# Binder edits at the interface with UPF0251 protein SO_0727

A glutamate on a helix of the bacterial target, UPF0251 protein SO_0727, marks this site: in the starting 82-residue minibinder, arginines from separate helices pair with it while a phenylalanine rests against it. All structures and binding effects described here are computed, not measured.

Target sequence: MPRPKKCRQLSSCVPCSLFKPNGIPAANLSQILLAADEFEALELGDVQRLSQLEAAAQMGISRQTFGYLLASARQKVATAITQGLVLKLPTPNDKDPI

Starting binder: SYFLAKLEKAQKAILKLRQEYAKKDPYSENVYISFLVSRAFRQYINDREKFREILKEIIEMARGKVDERVLEAVKAMLAVLQ

This is the structural model for those sequences.
């Protein structure tokens, strides 16, 4: 029985590193990689609903650059959903070293 | 206050480094770690104990994976909180 995942408040708290279609192993699916800047643009613009000017200021970038990042992030999410791809979230690429 | 001004200065330094590394490789650990620090700053600026804990975790995650300038900038921010 799946339960909704809690997104904790710190950067390492994202409990999943990807979203994918159910019932197909990730190794059998194509991937789209969401960069950290794209994830942040989506979070600030679409989840927190800051204006582009406010969100860009928090990221230390121009409003125009923020707009490009947000558009790219939206396209990647939509592509992953509509084409059944793995959406890989911004996490370390390797397993944790000990 | 002077304490808050120090934190904001440290955050601006990290954002500047993030922009430099994002131009080279937006998928790098340098950008990822800087992103995590920016999220922590927004979420915990008013909870110093939690902010310190999160920054310590970020430093341990970054050790051996990021440019020393990024790691030192995060350590500098942690030092302001102590």
């Amino acid at each position: 029985m799946p339960r909704p995942k809690k997104c904790r408040q710190l950067s390492s708290c994202v409990p999943c590193s990807l979203f994918k279609p159910n019932g197909i192993p990730a190794a059998n699916l194509s991937q789209i990689l969401l960069a950290a800047d794209e994830f942040e643009a989506l979070e600030l613009g679409d989840v927190q609903r800051l204006s582009q000017l406010e969100a860009a200021a928090q990221m230390g970038i121009s409003r125009q650059t923020f707009g490009y990042l947000l558009a790219s992030a939206r396209q990647k999410v939509a592509t992953a959903i509509t084409q059944g791809l793995v959406l890989k979230l911004p996490t370390p690429n390797d397993k944790d070293p000990i | 206050s002077y304490f808050l001004a120090k934190l904001e200065k440290a955050q601006k330094a990290i954002l500047k480094l993030r922009q430099e590394y994002a131009k080279k490789d937006p998928y790098s650990e340098n950008v990822y770690i800087s992103f995590l620090v920016s999220r922590a700053f927004r979420q915990y600026i008013n909870d110093r104990e939690k902010f310190r804990e999160i920054l310590k975790e970020i430093i341990e995650m970054a050790r051996g994976k990021v440019d020393e300038r990024v790691l030192e900038a995060v350590k500098a921010m942690l030092a302001v909180l102590q």

That glutamate is target E40. Below, target residues are identified as such, and all others belong to the binder. Each candidate is made from, and compared with, the best design so far.

## Helix 1 and the acidic patch

The first candidate carries L15R/Q19S/I58K. In helix 1, L15 rests on target M59, while Q19 contacts target I61 and hydrogen-bonds to the target G60 backbone; I58 in helix 3 grazes target S11. The calculation strongly disfavors the set. No reliable pose emerges, possibly because charges replace hydrophobic side chains and serine lacks glutamine's reach.

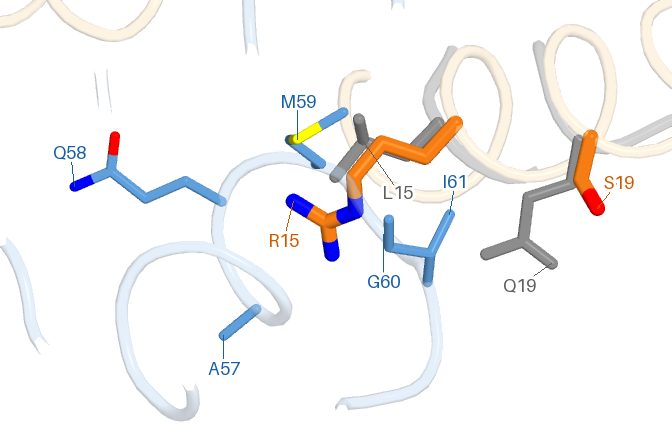
L15R and Q19S beside target M59, G60 and I61, with old side chains gray, new ones orange and target residues blue. Here and below, any dashes link polar atoms that lie close in one sampled model; the discussion ignores those that don't recur across predictions.

R18I/R42P replaces the arginines paired with target E40. R18 also bridges to target D37, and R42 in helix 2 contacts target L44 and Q58. Predicted binding is greatly reduced, and the binder's placement is uncertain. Lost charge pairing is a likely cause, although proline may also distort the helix.

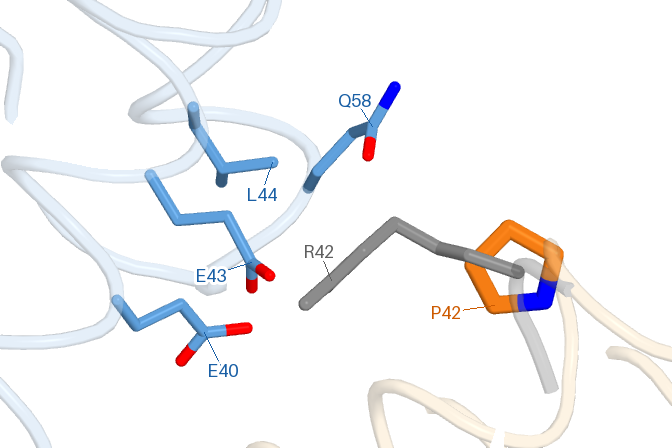
R42P, laid onto the earlier pose, near target E40, E43, L44 and Q58.

## Helix 2 and the proline-rich loop

Q11N/E29P shortens a helix 1 residue with no persistent target contact and replaces E29, which touches target P92. This candidate is superior by the score and is carried forward. N11 remains unengaged, while P29 meets target P92, now joined by M61; D25 approaches the like-charged target D94. Proline may steady the start of helix 2, but neither edit is tested alone.

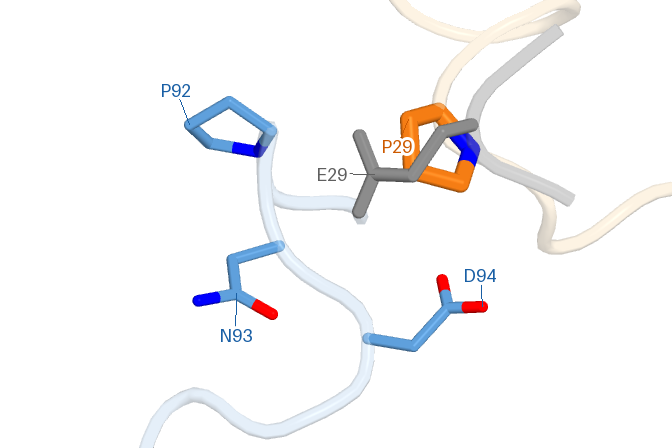
E29P beside target P92, N93 and D94.

In F35I/R42Y/K65I, the original F35 covers target A36, F39 and E40, R42 bridges to target E40, and loop residue K65 brushes target P92. The combination is predicted to be highly damaging. No dependable pose remains, perhaps because tyrosine cannot form the salt bridge and branched isoleucine fits the helical surface poorly.

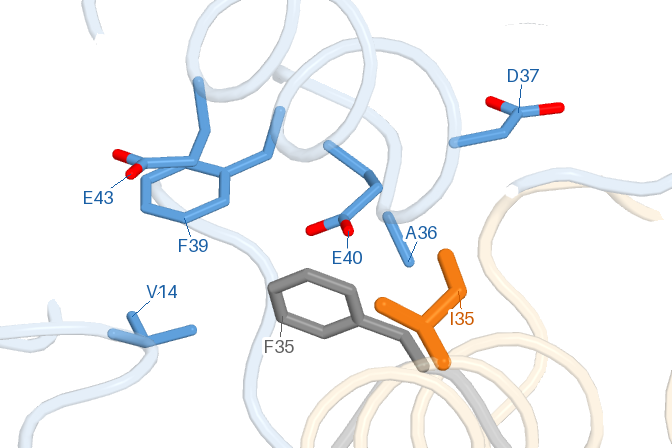
F35I facing target A36, F39 and E40.

R18K/Y32Q/M61D alters R18, the partner of target D37 and E40; Y32, which lies along target P90, T91 and P92; and M61, also on target P92. The result is far inferior by the score, with no trustworthy pose. Lysine keeps the charge, but the other edits may deprive the target's prolines of nonpolar cover.

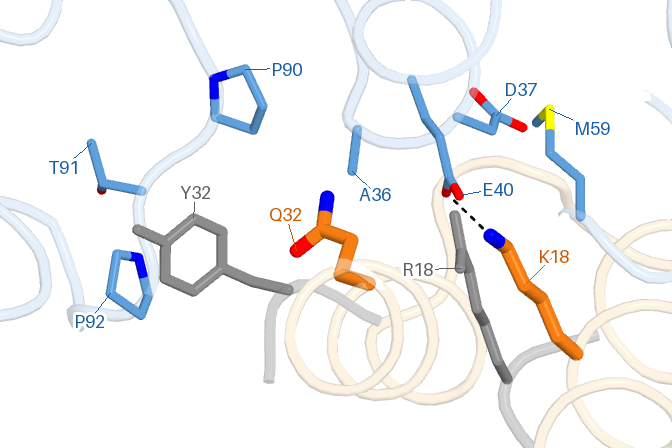
Y32Q and R18K with target D37, E40 and P90 to P92.

A22T/Y32A/R42Y changes A22, barely within reach of target D37, along with Y32 on the target's proline-rich loop and R42 at target E40. Predicted binding falls sharply. The pose is unresolved, plausibly because aromatic packing and a salt bridge are removed together.

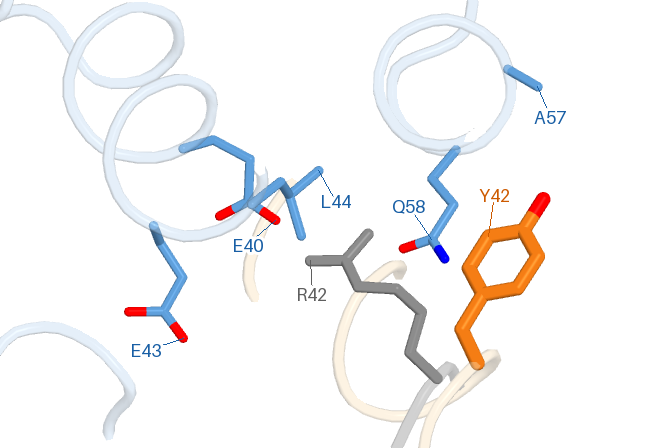
R42Y near target E40, E43, L44 and Q58.

## The central face of helix 2 and its neighbors

L4M/F35M places methionine at a helix 1 position without steady target contact and at the position covering target A36, F39 and E40. The calculation favors the pair, and both edits are kept. M4 stays unengaged and M35 retains phenylalanine's partners, while R39 gains a hydrogen bond to the target S12 backbone and Y44 to target S11. Flexible methionine may let helix 2 settle differently, though L4M could contribute.

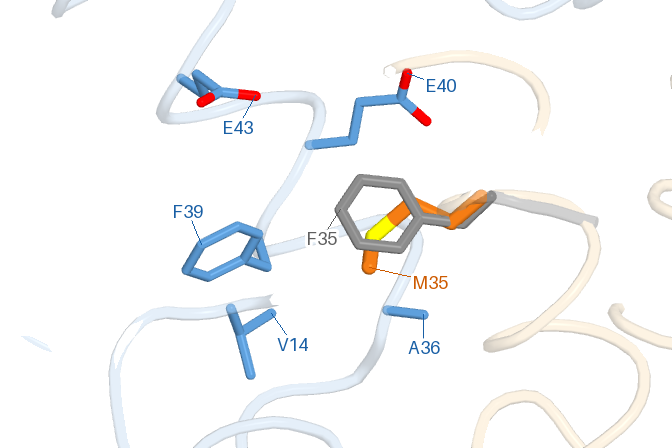
F35M against target A36, F39 and E40.

L36W/R39W replaces a leucine on target C13 and an arginine that bridges to target E43 and hydrogen-bonds to the backbone of target S12 and C13. This candidate is strongly disfavored by the calculation. The pose shifts: W36 meets target V14, P15, F39 and P92, W39 meets target L10, and P29 leaves target P92. The added packing apparently cannot offset the displacement and lost polar contacts.

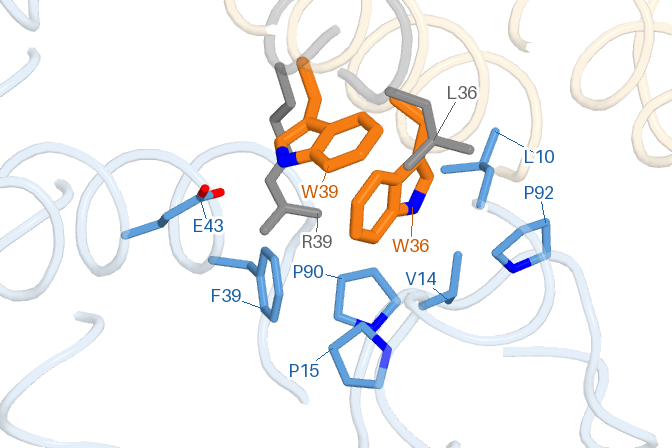
L36W and R39W among target L10, V14, P15, F39 and E43.

M35Q/E57D/K65L edits M35 on the patch around target F39, E57 on target L10, and K65 on target P92. Predicted binding is much reduced, and no pose can be assigned with confidence. Polar glutamine may suit the largely nonpolar patch poorly, but its share is unknown.

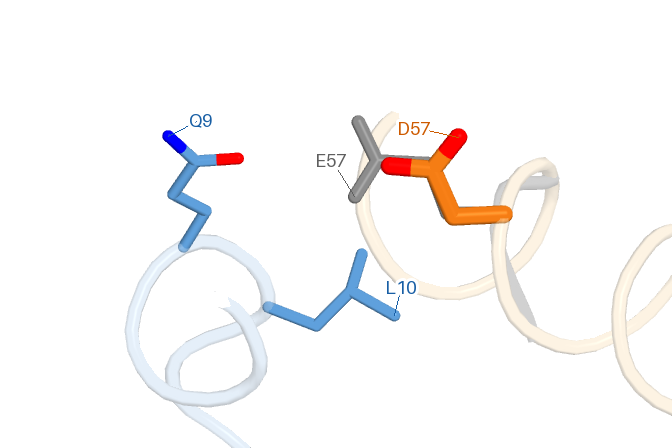
E57D, laid onto the earlier pose, beside target Q9 and L10.

L36I/I58P alters L36, resting on target C13, and I58, lightly touching target S12. By the score it is far inferior. I36 keeps its partner and P58 grazes target P92, but R39 loses target S12 and E57 loses target L10. Proline within helix 3 may disturb the fold that positions these residues.

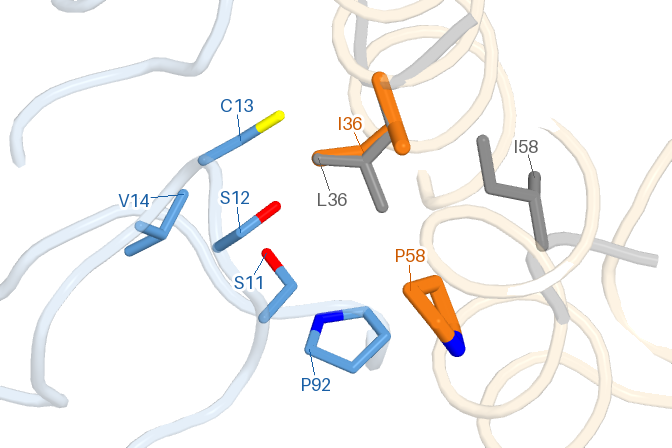
L36I and I58P near target S12, C13 and P92.

## The tyrosines and adjacent packing

Y27N/Y32L/L36R removes loop residue Y27, which contacts target L33 and A35 and hydrogen-bonds to target K76. It also replaces Y32, on target V14 and P90 to P92, and L36, on target C13. The edits are predicted to be severely damaging. No credible pose results, consistent with losing aromatic surface and introducing charge near nonpolar residues.

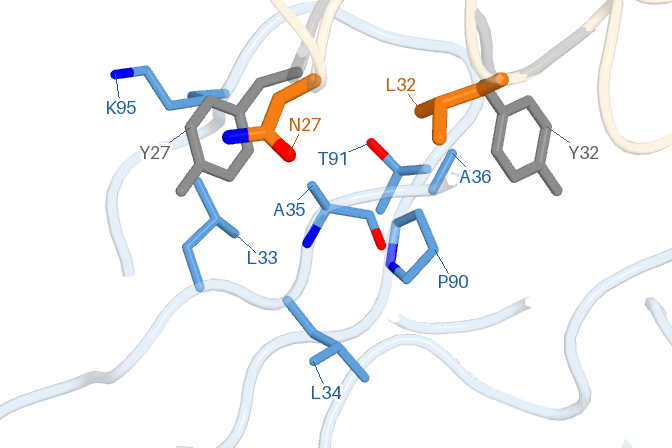
Y32L and Y27N, laid onto the earlier pose, near target L33, A35, P90 and T91.

P29V/M35I changes P29, on target P92 and D94, and M35, on target A36, F39 and E40. The calculation heavily disfavors it. V29 retains target P92, but I35 misses target F39, and R18 loses its salt bridges while gaining a hydrogen bond to the target M59 backbone. Isoleucine's branching near the backbone may misalign the interface, which would also fit the F35I candidate.

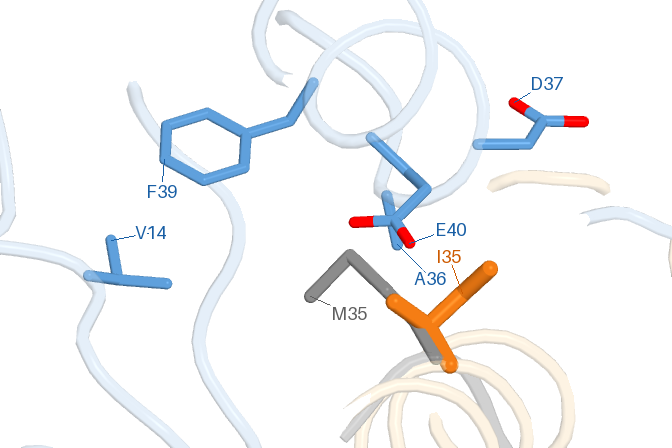
M35I facing target A36, D37, F39 and E40.

L15E/Y27F puts a charge where L15 touches target M59 and G60, and deletes the Y27 hydroxyl near target K76. Predicted binding is markedly reduced, leaving the pose in doubt. Repulsion from the acidic patch, loss of the tyrosine's hydrogen bond, or both could be responsible.

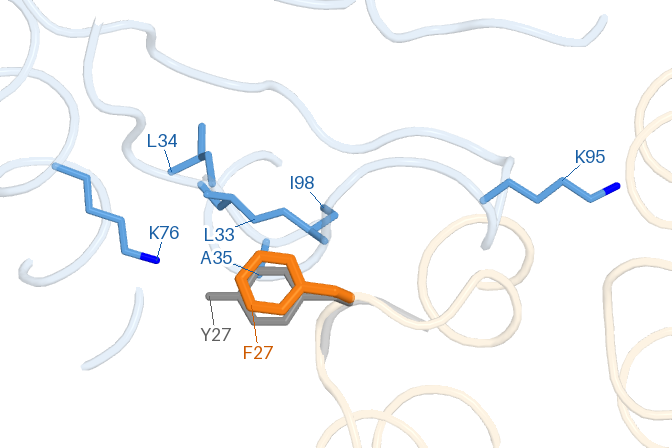
Y27F near target L33, A35 and K76.

## The rim and flanking loops

In S38N/Q43L/E60V, the original S38 grazes target E40, Q43 hydrogen-bonds to target S11, and E60 has no stable partner. The set is predicted to be advantageous and is retained. None of the new side chains steadily touches the target, so direct contacts do not explain the gain. Elsewhere, Y32 trades target V14 for target A36 and L89, and I33 reaches target P92.

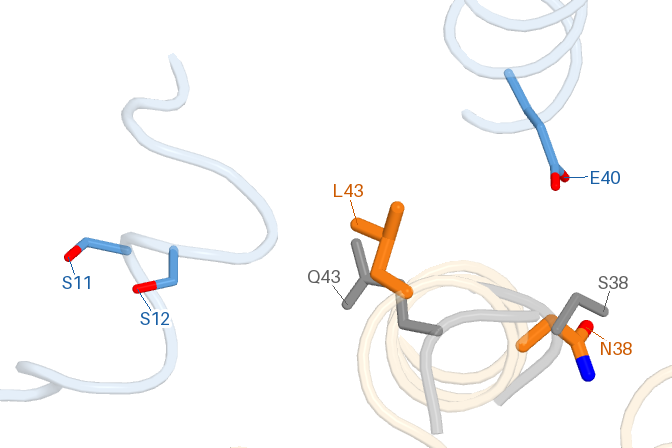
Q43L and S38N near target S11, S12 and E40.

S34M/E57L/K65R changes the unengaged S34, K65 on target P92, and E57, which contacts target C7 and hydrogen-bonds to the backbone of target Q9 and L10. Predicted binding is improved, and all three edits carry forward. M34 has no steady partner, L57 only brushes target L10 and V14, and R65 keeps target P92. The benefit may be indirect, as L36 now packs against target P15 and R39 against target E43.

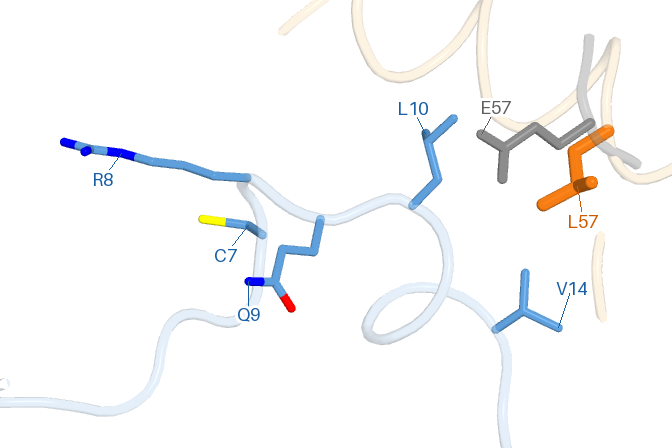
E57L near target C7, Q9, L10 and V14.

P26E/P29V/L36Y replaces P26, which skims target A35 and A36; P29, on target T91 and P92; and L36, on target P15. The candidate is inferior by the score. Y36 packs more broadly and hydrogen-bonds to the target P90 backbone, and V29 keeps target P92. However, E26 sits near target D37, whose salt bridge with R18 disappears, as does the Y27 bond to target K76. Charge repulsion and lost proline rigidity may outweigh the new contacts.

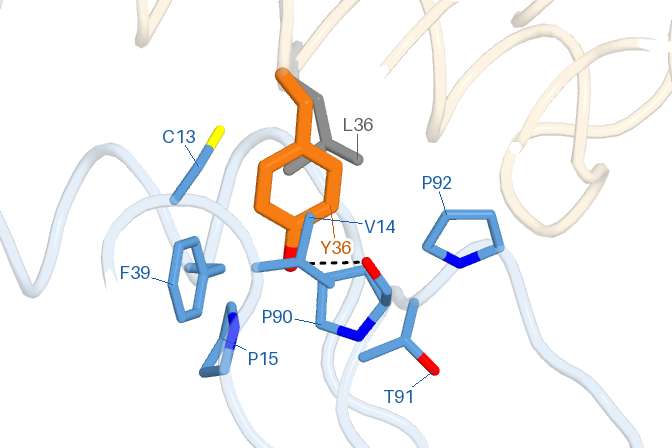
L36Y among target V14, P15, P90 and P92.

## What the target asks of a binder

The best design overall carries L4M/Q11N/E29P/S34M/F35M/S38N/Q43L/E57L/E60V/K65R. It is far superior to the start by the score, and its interface is confidently predicted.

Final binder: SYFMAKLEKANKAILKLRQEYAKKDPYSPNVYIMMLVNRAFRLYINDREKFREILKLIIVMARGRVDERVLEAVKAMLAVLQ

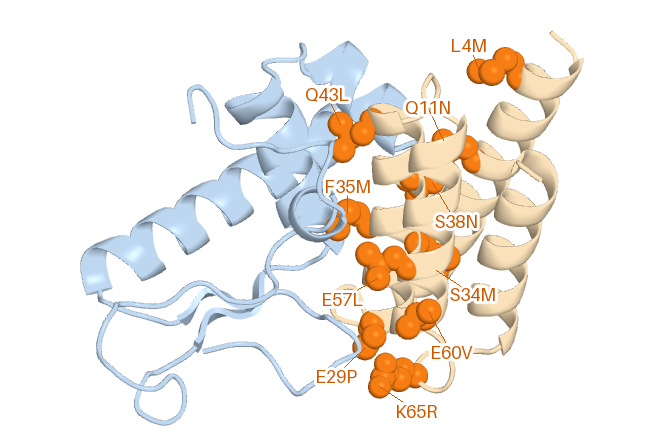
The final complex, with the target pale blue, the binder pale orange and side chains that differ from the start as orange spheres.

The predictions favor arginines at binder positions 18, 39 and 42, facing target D37, E40 and E43, around a flexible, nonpolar M35 on target A36 and F39. They favor keeping L15 on target M59, Q19 at the target G60 backbone, and Y27 for both packing and a hydrogen bond to target K76. The target's proline-rich loop is met by rigid P29, aromatic Y32, hydrophobic I33 and the long side chain of R65, while medium-sized L36 rests on target P15.

The calculation disfavors candidates that replace the central arginines or either of these tyrosines, add acid near the acidic patch, put isoleucine or glutamine at 35, replace L36, or insert proline well into a helix. Because every candidate combines edits, these preferences are inferences about individual positions.